User: What chemical problem does this site on the DUF3990 domain-containing protein pose for an antibody Fv?

Target: MKLYHGSPQNLKVLKPKLAKGETDFENKKAIFLTDNFNQAALYALGKSLKGKTDFALPPEKLMIVGDYEPAKEGYVYEVDVEAKKGDNYQYAYFSPIRIFKKILIKYEDYLDKIIWVRTKEELFKLCLKKRNLITIKPK

Starting Fv: VH: EVQLVESGGGLVQPGGSLRLSCAASEFKLRGYFMSWVRQAPGKGLEWVSVINPNGNTDYADSVKGRFTISRDNSKNTLYLQMNSLRAEDTGVYYCARRRSGSFAYWGQGTLVTVSS VL: DIQMTQSPSSLSASVGDRVTITCQASQDIKNKLNWYQQKPGKAPKLLIFDATSLKTGVPSRFSASGSGTDFTFTISSLQPEDIATYYCHQDDSSSHTFGQGTRLEIK

Predicted structure:
Amino acid sequence: MKLYHGSPQNLKVLKPKLAKGETDFENKKAIFLTDNFNQAALYALGKSLKGKTDFALPPEKLMIVGDYEPAKEGYVYEVDVEAKKGDNYQYAYFSPIRIFKKILIKYEDYLDKIIWVRTKEELFKLCLKKRNLITIKPK
Amino acid sequence: EVQLVESGGGLVQPGGSLRLSCAASEFKLRGYFMSWVRQAPGKGLEWVSVINPNGNTDYADSVKGRFTISRDNSKNTLYLQMNSLRAEDTGVYYCARRRSGSFAYWGQGTLVTVSS
Amino acid sequence: DIQMTQSPSSLSASVGDRVTITCQASQDIKNKLNWYQQKPGKAPKLLIFDATSLKTGVPSRFSASGSGTDFTFTISSLQPEDIATYYCHQDDSSSHTFGQGTRLEIK
């Protein structure tokens, strides 16, 4: 099945990594994938916010707390694998993946999908209103 | 290369108004946190205002209610409407683009003099 | 507003000297502190962001340290072209504030 992985890094291979998250699905050494291209693209741009501020990736949106800009560029990697379906739009794959296709993502093409809020409380209010949102918190 | 060019400064009487412009090139102004920062003669830097990509604005207390930041995305131009000007508003006004909280790009400034 | 206090307000030093400027915030601002150089008649230039990170193209003689409330900016070996006023700037609150500046002169 055709799935997508967003990253700010220019990669030749996707490798499983341990990530700490809010679900058991996210606590395994894995490559996280989505069937939603724009979700992968927004993650590629927003990953650089990790450690700088709070942000969330609800469906088709990137929400950012405070005066922070995501990356100017990133990449979406298209892969064709059979992956374990997780919560929301997430899939997990537990072995390295050779890149099938790499697509350059530009920040300025995604401006209509990016929302800035003033506080973490505002972020959570918007997340609850939309429901089924995935919150990616800084370390 | 990113360029920011301010204009519209000049001499104005107390209580008067001016509109400053900042023409941006090599980037879409809409996509960035844009700020005005001013500097009184012989003094330090003072943040004045910000507009974010969503169009939300904020102001320093010293100018709140008198100054309005805005933009025209079709002209790629930032504005500062300054009303009810006071002598303490005298200074060089810089247009600045933010990057992760800092002011990475600056124009060369435009001088505003408020004097009778 | 978060008050930013720079020390000293002016400084005179010889070429080759180590120069230190300090900046103190009135509350914890984490690492959200930036340093700028402004030469006479010119716009400010960003040198250091996130308290310690040197902007690309800035000479390695410039460095900075600190977190929380106490921050230090250092020029390891002063050069003639470093004559300028230096500002710290906090970006932790929406009301960005600058230190009052440190004027640096060569003896």

Model: The site mixes acidic and basic side chains with aromatic and aliphatic ones, so a binder must cover greasy surface without leaving charges stranded from water. All structures and outcomes here are computational estimates, not measurements. H: and L: mark the binder's heavy and light chains, target residues have no prefix, and numbering is sequential along each chain.

User: The starting Fv is the baseline for the first round. H:G31Y + H:R98M would impair recognition of the target. True?

Model: True, predicted recognition is severely impaired. In the baseline, H:G31 in CDR-H1 hydrogen-bonds through its backbone to Y107, and H:R98 in CDR-H3 forms a salt bridge with D67. The variant cannot be placed reliably on the target, so contacts cannot show which mutation is responsible.

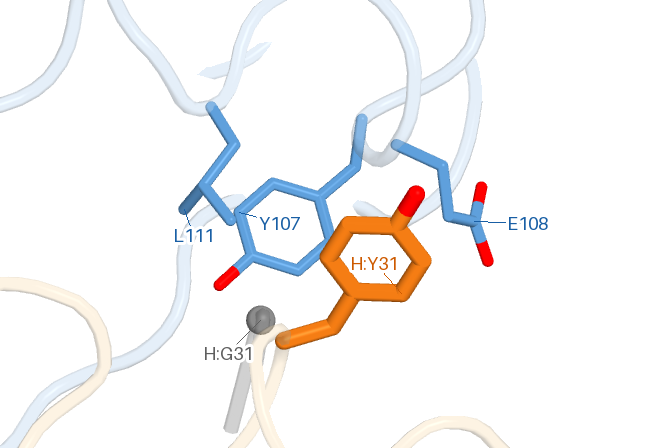
H:G31Y near Y107, E108 and L111, with the old residue gray, the new one orange and target residues blue. Here and below, any dashes link polar atoms that lie close in one sampled model; some don't hold up in repeat predictions, and the text doesn't count them.

User: Does H:R99E make the association less stable?

Model: No, computed stability is about the same, and the baseline stays. This CDR-H3 position only grazes E69 with either side chain, which may explain why reversing its charge matters so little.

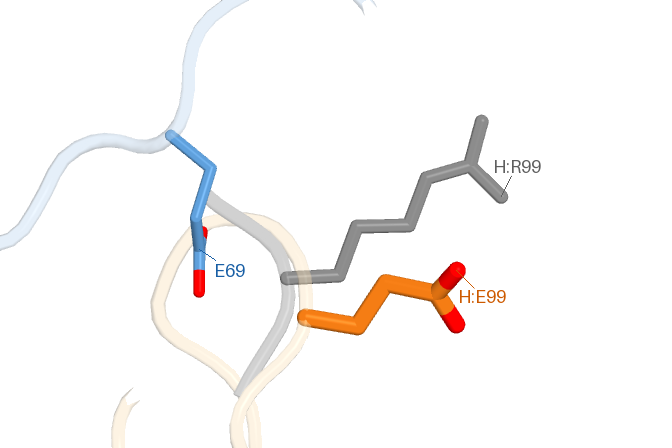
H:R99E beside target E69.

User: Would H:R98M + L:K32Y be worth keeping?

Model: No, predicted binding declines sharply. Methionine cannot keep the salt bridge to D67, and the CDR-L1 lysine that hydrogen-bonds to Y68 is also replaced. No dependable pose emerges, and this round cannot separate the two effects.

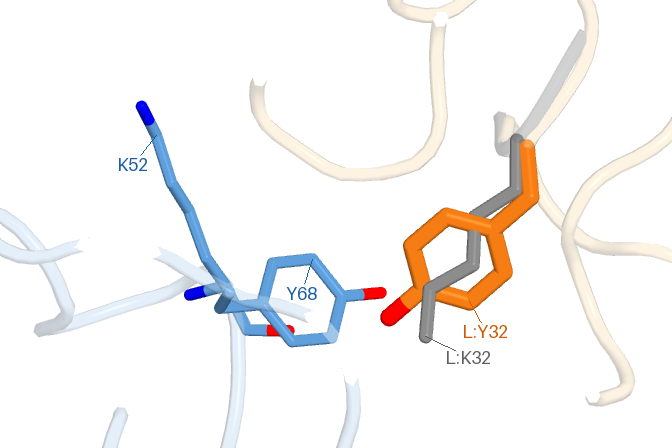
L:K32Y overlaid on the baseline pose, with target K52 and Y68.

User: Does H:G31L + H:R99E impair binding?

Model: No, it greatly improves predicted binding and becomes the baseline. H:L31 keeps the backbone hydrogen bond to Y107 and adds a side chain that rests against Y107 and E108. Nearby, H:K28 gains a salt bridge to E108, H:P53 meets L111 and H:N54 leans on W116, although H:R30 loses its bridge to D112. Since H:R99E alone changes little, leucine probably drives the gain by covering surface that glycine leaves bare.

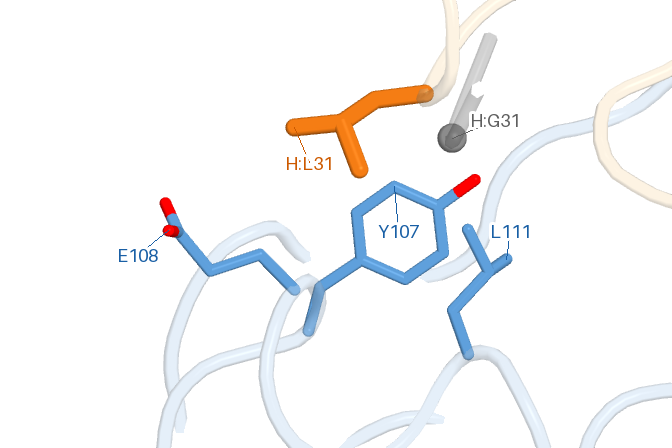
H:G31L with target Y107, E108 and L111.

User: Is the binder improved by H:L31I + H:N54Y?

Model: It appears not; modelled binding is far worse. Isoleucine keeps the backbone bond but packs against L111 instead of Y107. In CDR-H2, H:N54 hydrogen-bonds to the strand backbone at I114 and W116, whereas tyrosine only lies against I115 and W116. The pose shifts, and the H:D58 salt bridge to R118 breaks. Losing the strand bonds is a plausible cause, but neither mutation is isolated.

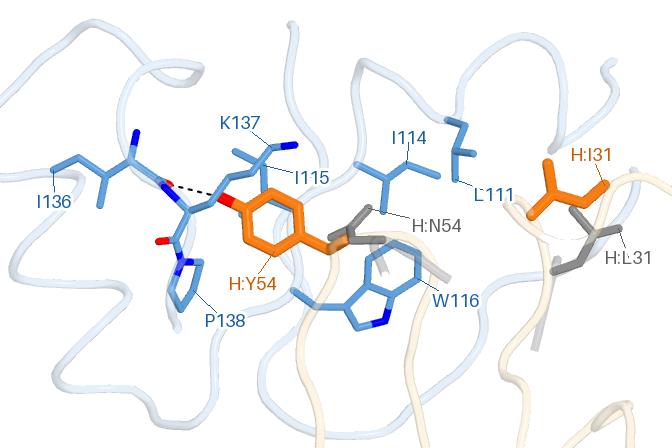
H:L31I + H:N54Y, with target residues including L111, I114, I115 and W116.

User: L:K32F would impair recognition. True?

Model: True, predicted recognition suffers badly, leaving no trustworthy pose. L:K32 both packs against Y68 and hydrogen-bonds to it. Its flexible chain and charged tip may suit this spot in a way that a rigid ring cannot.

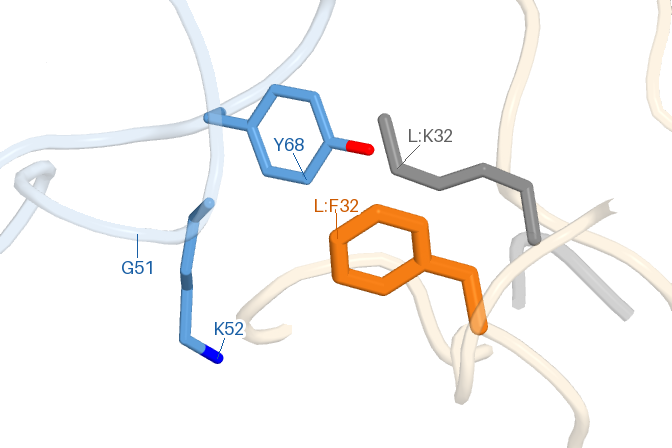
L:K32F with target G51, K52 and Y68.

User: Does H:L31G + L:K32Y make the association less stable?

Model: Yes, it is predicted to be much less stable, and the binder's placement is uncertain. Glycine gives up the leucine's packing against Y107 and E108, while a ring again replaces the lysine beside Y68. Both changes may contribute.

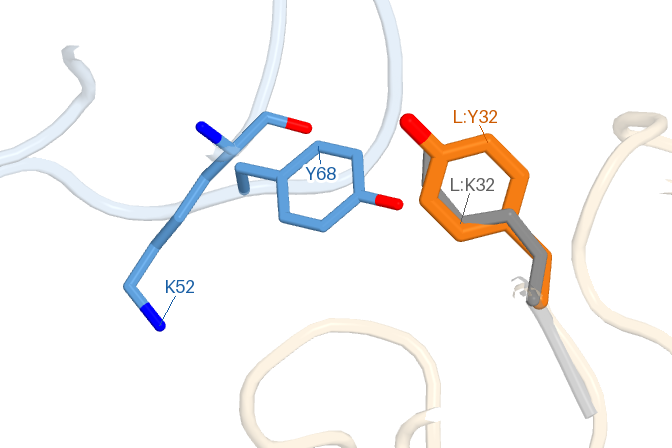
L:K32Y superimposed on the baseline pose near target K52 and Y68.

User: Would H:D58E be worth keeping?

Model: Not especially; computed binding barely changes, so the baseline stands. Either acid at this CDR-H2 position touches R118 and forms a salt bridge with it, suggesting that the pairing tolerates the extra length.

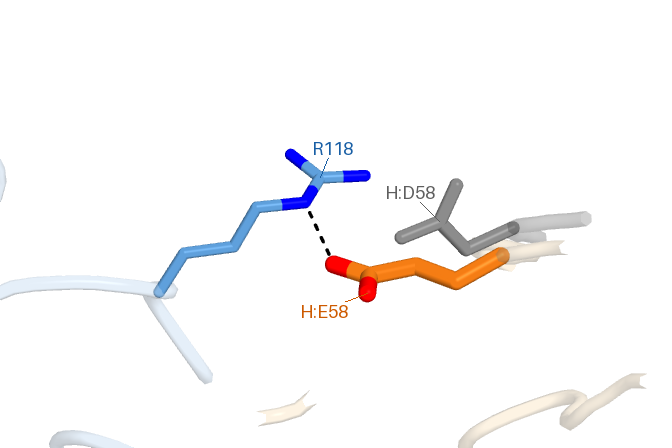
H:D58E beside target R118.

User: Does H:F33Y impair binding?

Model: Yes, predicted binding is heavily impaired. Both rings at this CDR-H1 position sit against D67 and W116, so the contacts do not explain the drop. One possibility is that the added hydroxyl is crowded or poorly hydrated.

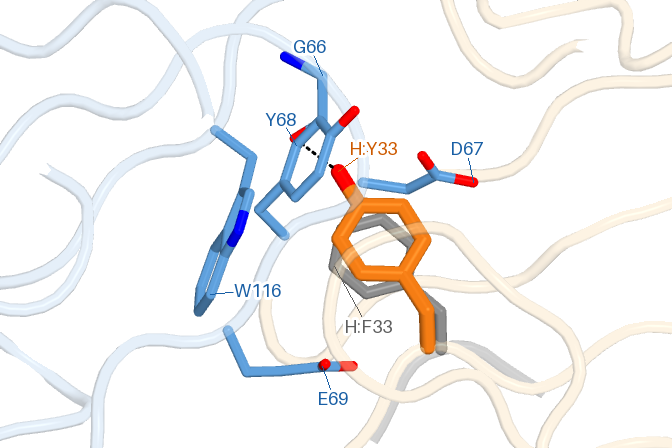
H:F33Y with target G66, D67, Y68, E69 and W116.

User: Is the binder improved by H:L31Y + H:E99D?

Model: It appears not; modelled binding worsens. Tyrosine retains the leucine's contacts and also reaches L111, but H:D99 puts a negative charge close to E69, and H:K28 loses its salt bridge to E108. These electrostatic costs may outweigh the added packing, though neither mutation can be singled out.

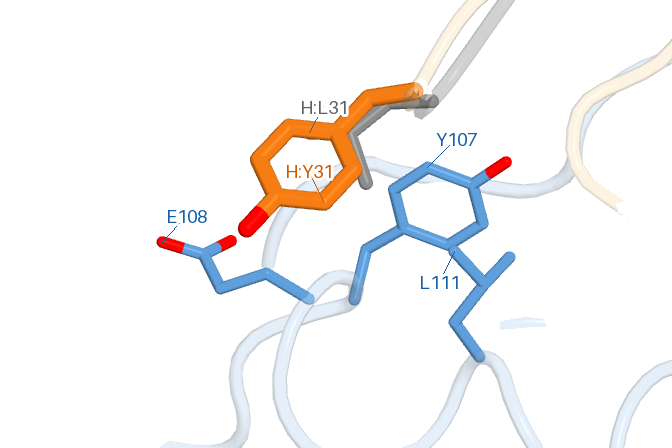
H:L31Y with target Y107, E108 and L111.

User: H:G101T would impair recognition. True?

Model: True, recognition is expected to weaken. This CDR-H3 glycine only brushes D67 and Y68, and threonine packs against Y68. However, H:R98 trades its D67 salt bridge for a hydrogen bond to that residue's backbone, and L:H96 loses its hydrogen bond to D67. The extra bulk seems to disturb the partners around this acid.

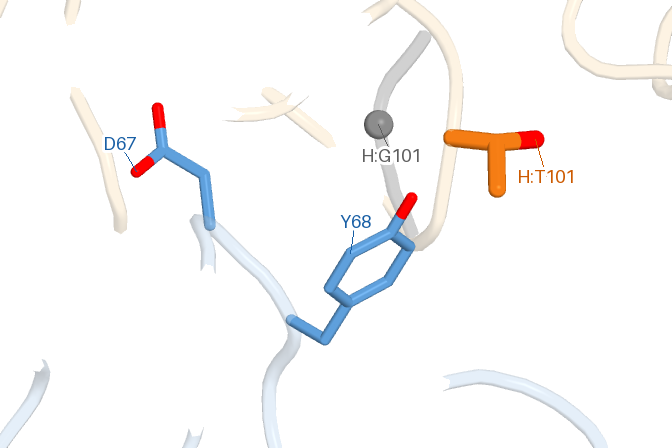
H:G101T beside target D67 and Y68.

User: Does H:D58E + L:D91H make the association less stable?

Model: No, predicted association becomes more stable, and both mutations join the baseline. H:E58 keeps the R118 salt bridge. In CDR-L3, L:D91 hardly reaches Y68, but histidine settles against it, as H:S100 now does too. Because H:D58E alone is neutral, histidine is the likelier source of the gain, perhaps by adding ring contact and removing a negative charge near an acidic loop.

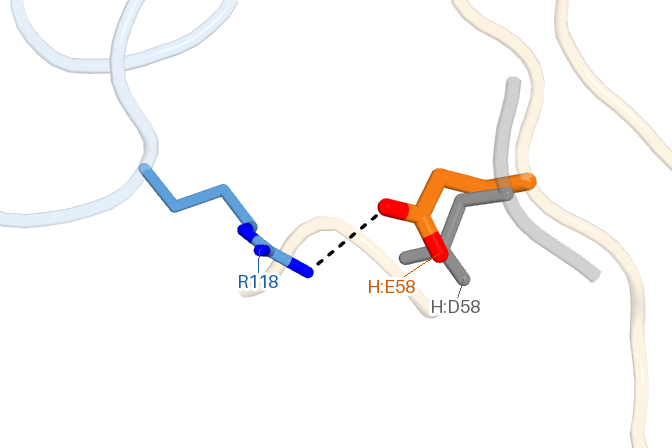
H:D58E with target R118.

User: Would H:R98M be worth keeping on this baseline?

Model: Yes, predicted binding improves, and it is carried forward. The D67 salt bridge disappears and methionine makes only glancing contact, but L:H91 now packs against D67. With histidine beside that acid, arginine may no longer repay the cost of shedding its water. The earlier rounds containing H:R98M have a second mutation and lack this histidine, and either difference could account for their poor outcomes.

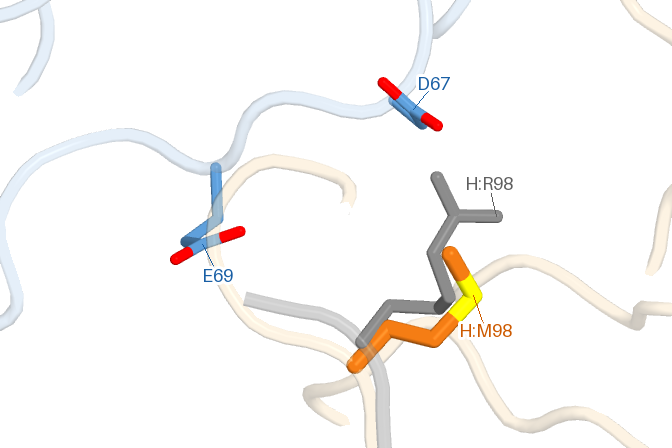
H:R98M near target D67 and E69.

User: Does H:F33P impair binding?

Model: Yes, computed binding falls steeply. Proline makes no lasting contact to replace the ring's packing against D67 and W116. The pose shifts, separating H:P53 from L111, H:N54 from I114 and H:E58 from its R118 salt bridge. The phenylalanine probably helps seat the heavy chain, and proline may also distort the loop.

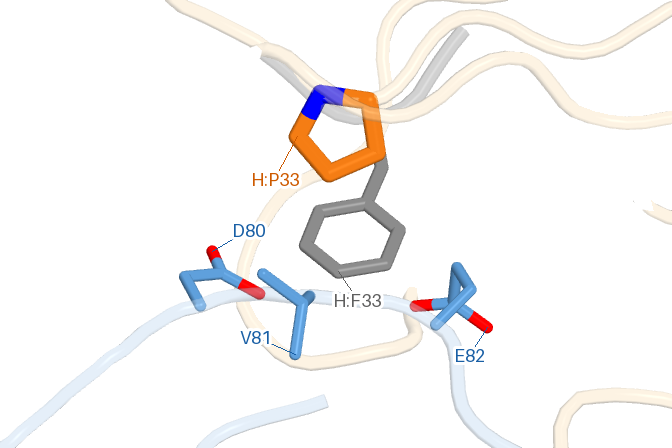
H:F33P with the baseline binder overlaid on the variant's pose, showing target D80, V81 and E82.

User: Which design is best overall, and what does this target want?

Model: The best carries H:G31L + H:D58E + H:R98M + H:R99E + L:D91H. It is predicted to bind far better than the starting Fv, with a confidently modelled interface.

Its sequence: VH: EVQLVESGGGLVQPGGSLRLSCAASEFKLRLYFMSWVRQAPGKGLEWVSVINPNGNTEYADSVKGRFTISRDNSKNTLYLQMNSLRAEDTGVYYCARMESGSFAYWGQGTLVTVSS VL: DIQMTQSPSSLSASVGDRVTITCQASQDIKNKLNWYQQKPGKAPKLLIFDATSLKTGVPSRFSASGSGTDFTFTISSLQPEDIATYYCHQHDSSSHTFGQGTRLEIK

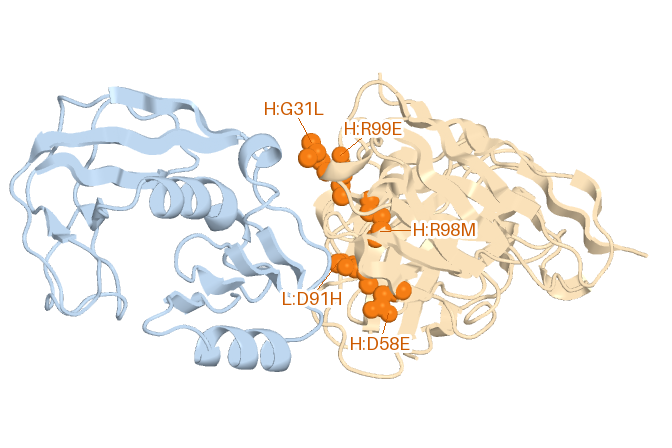
The whole final complex, with the target pale blue, the binder pale orange and side chains that differ from the start as orange spheres.

The predictions favor leucine at H:31 against the helical Y107 and E108, with H:K28 pairing with E108. Around W116 they favor phenylalanine at H:33, packing from H:P53, and a small amide at H:54 that bonds to the strand backbone. Either acid at H:58 serves R118.

At the loop bearing D67 and Y68, they favor lysine at L:32, glycine at H:101 and histidine at L:91, which in the final model touches both residues and hydrogen-bonds to D67. In that setting, methionine is preferred to arginine at H:98, while H:99 accepts arginine or glutamate.

They disfavor aromatic rings at L:32, tyrosine or proline at H:33 and threonine at H:101. Tyrosine at H:54 and aspartate at H:99 also look risky, although each appears only alongside another mutation.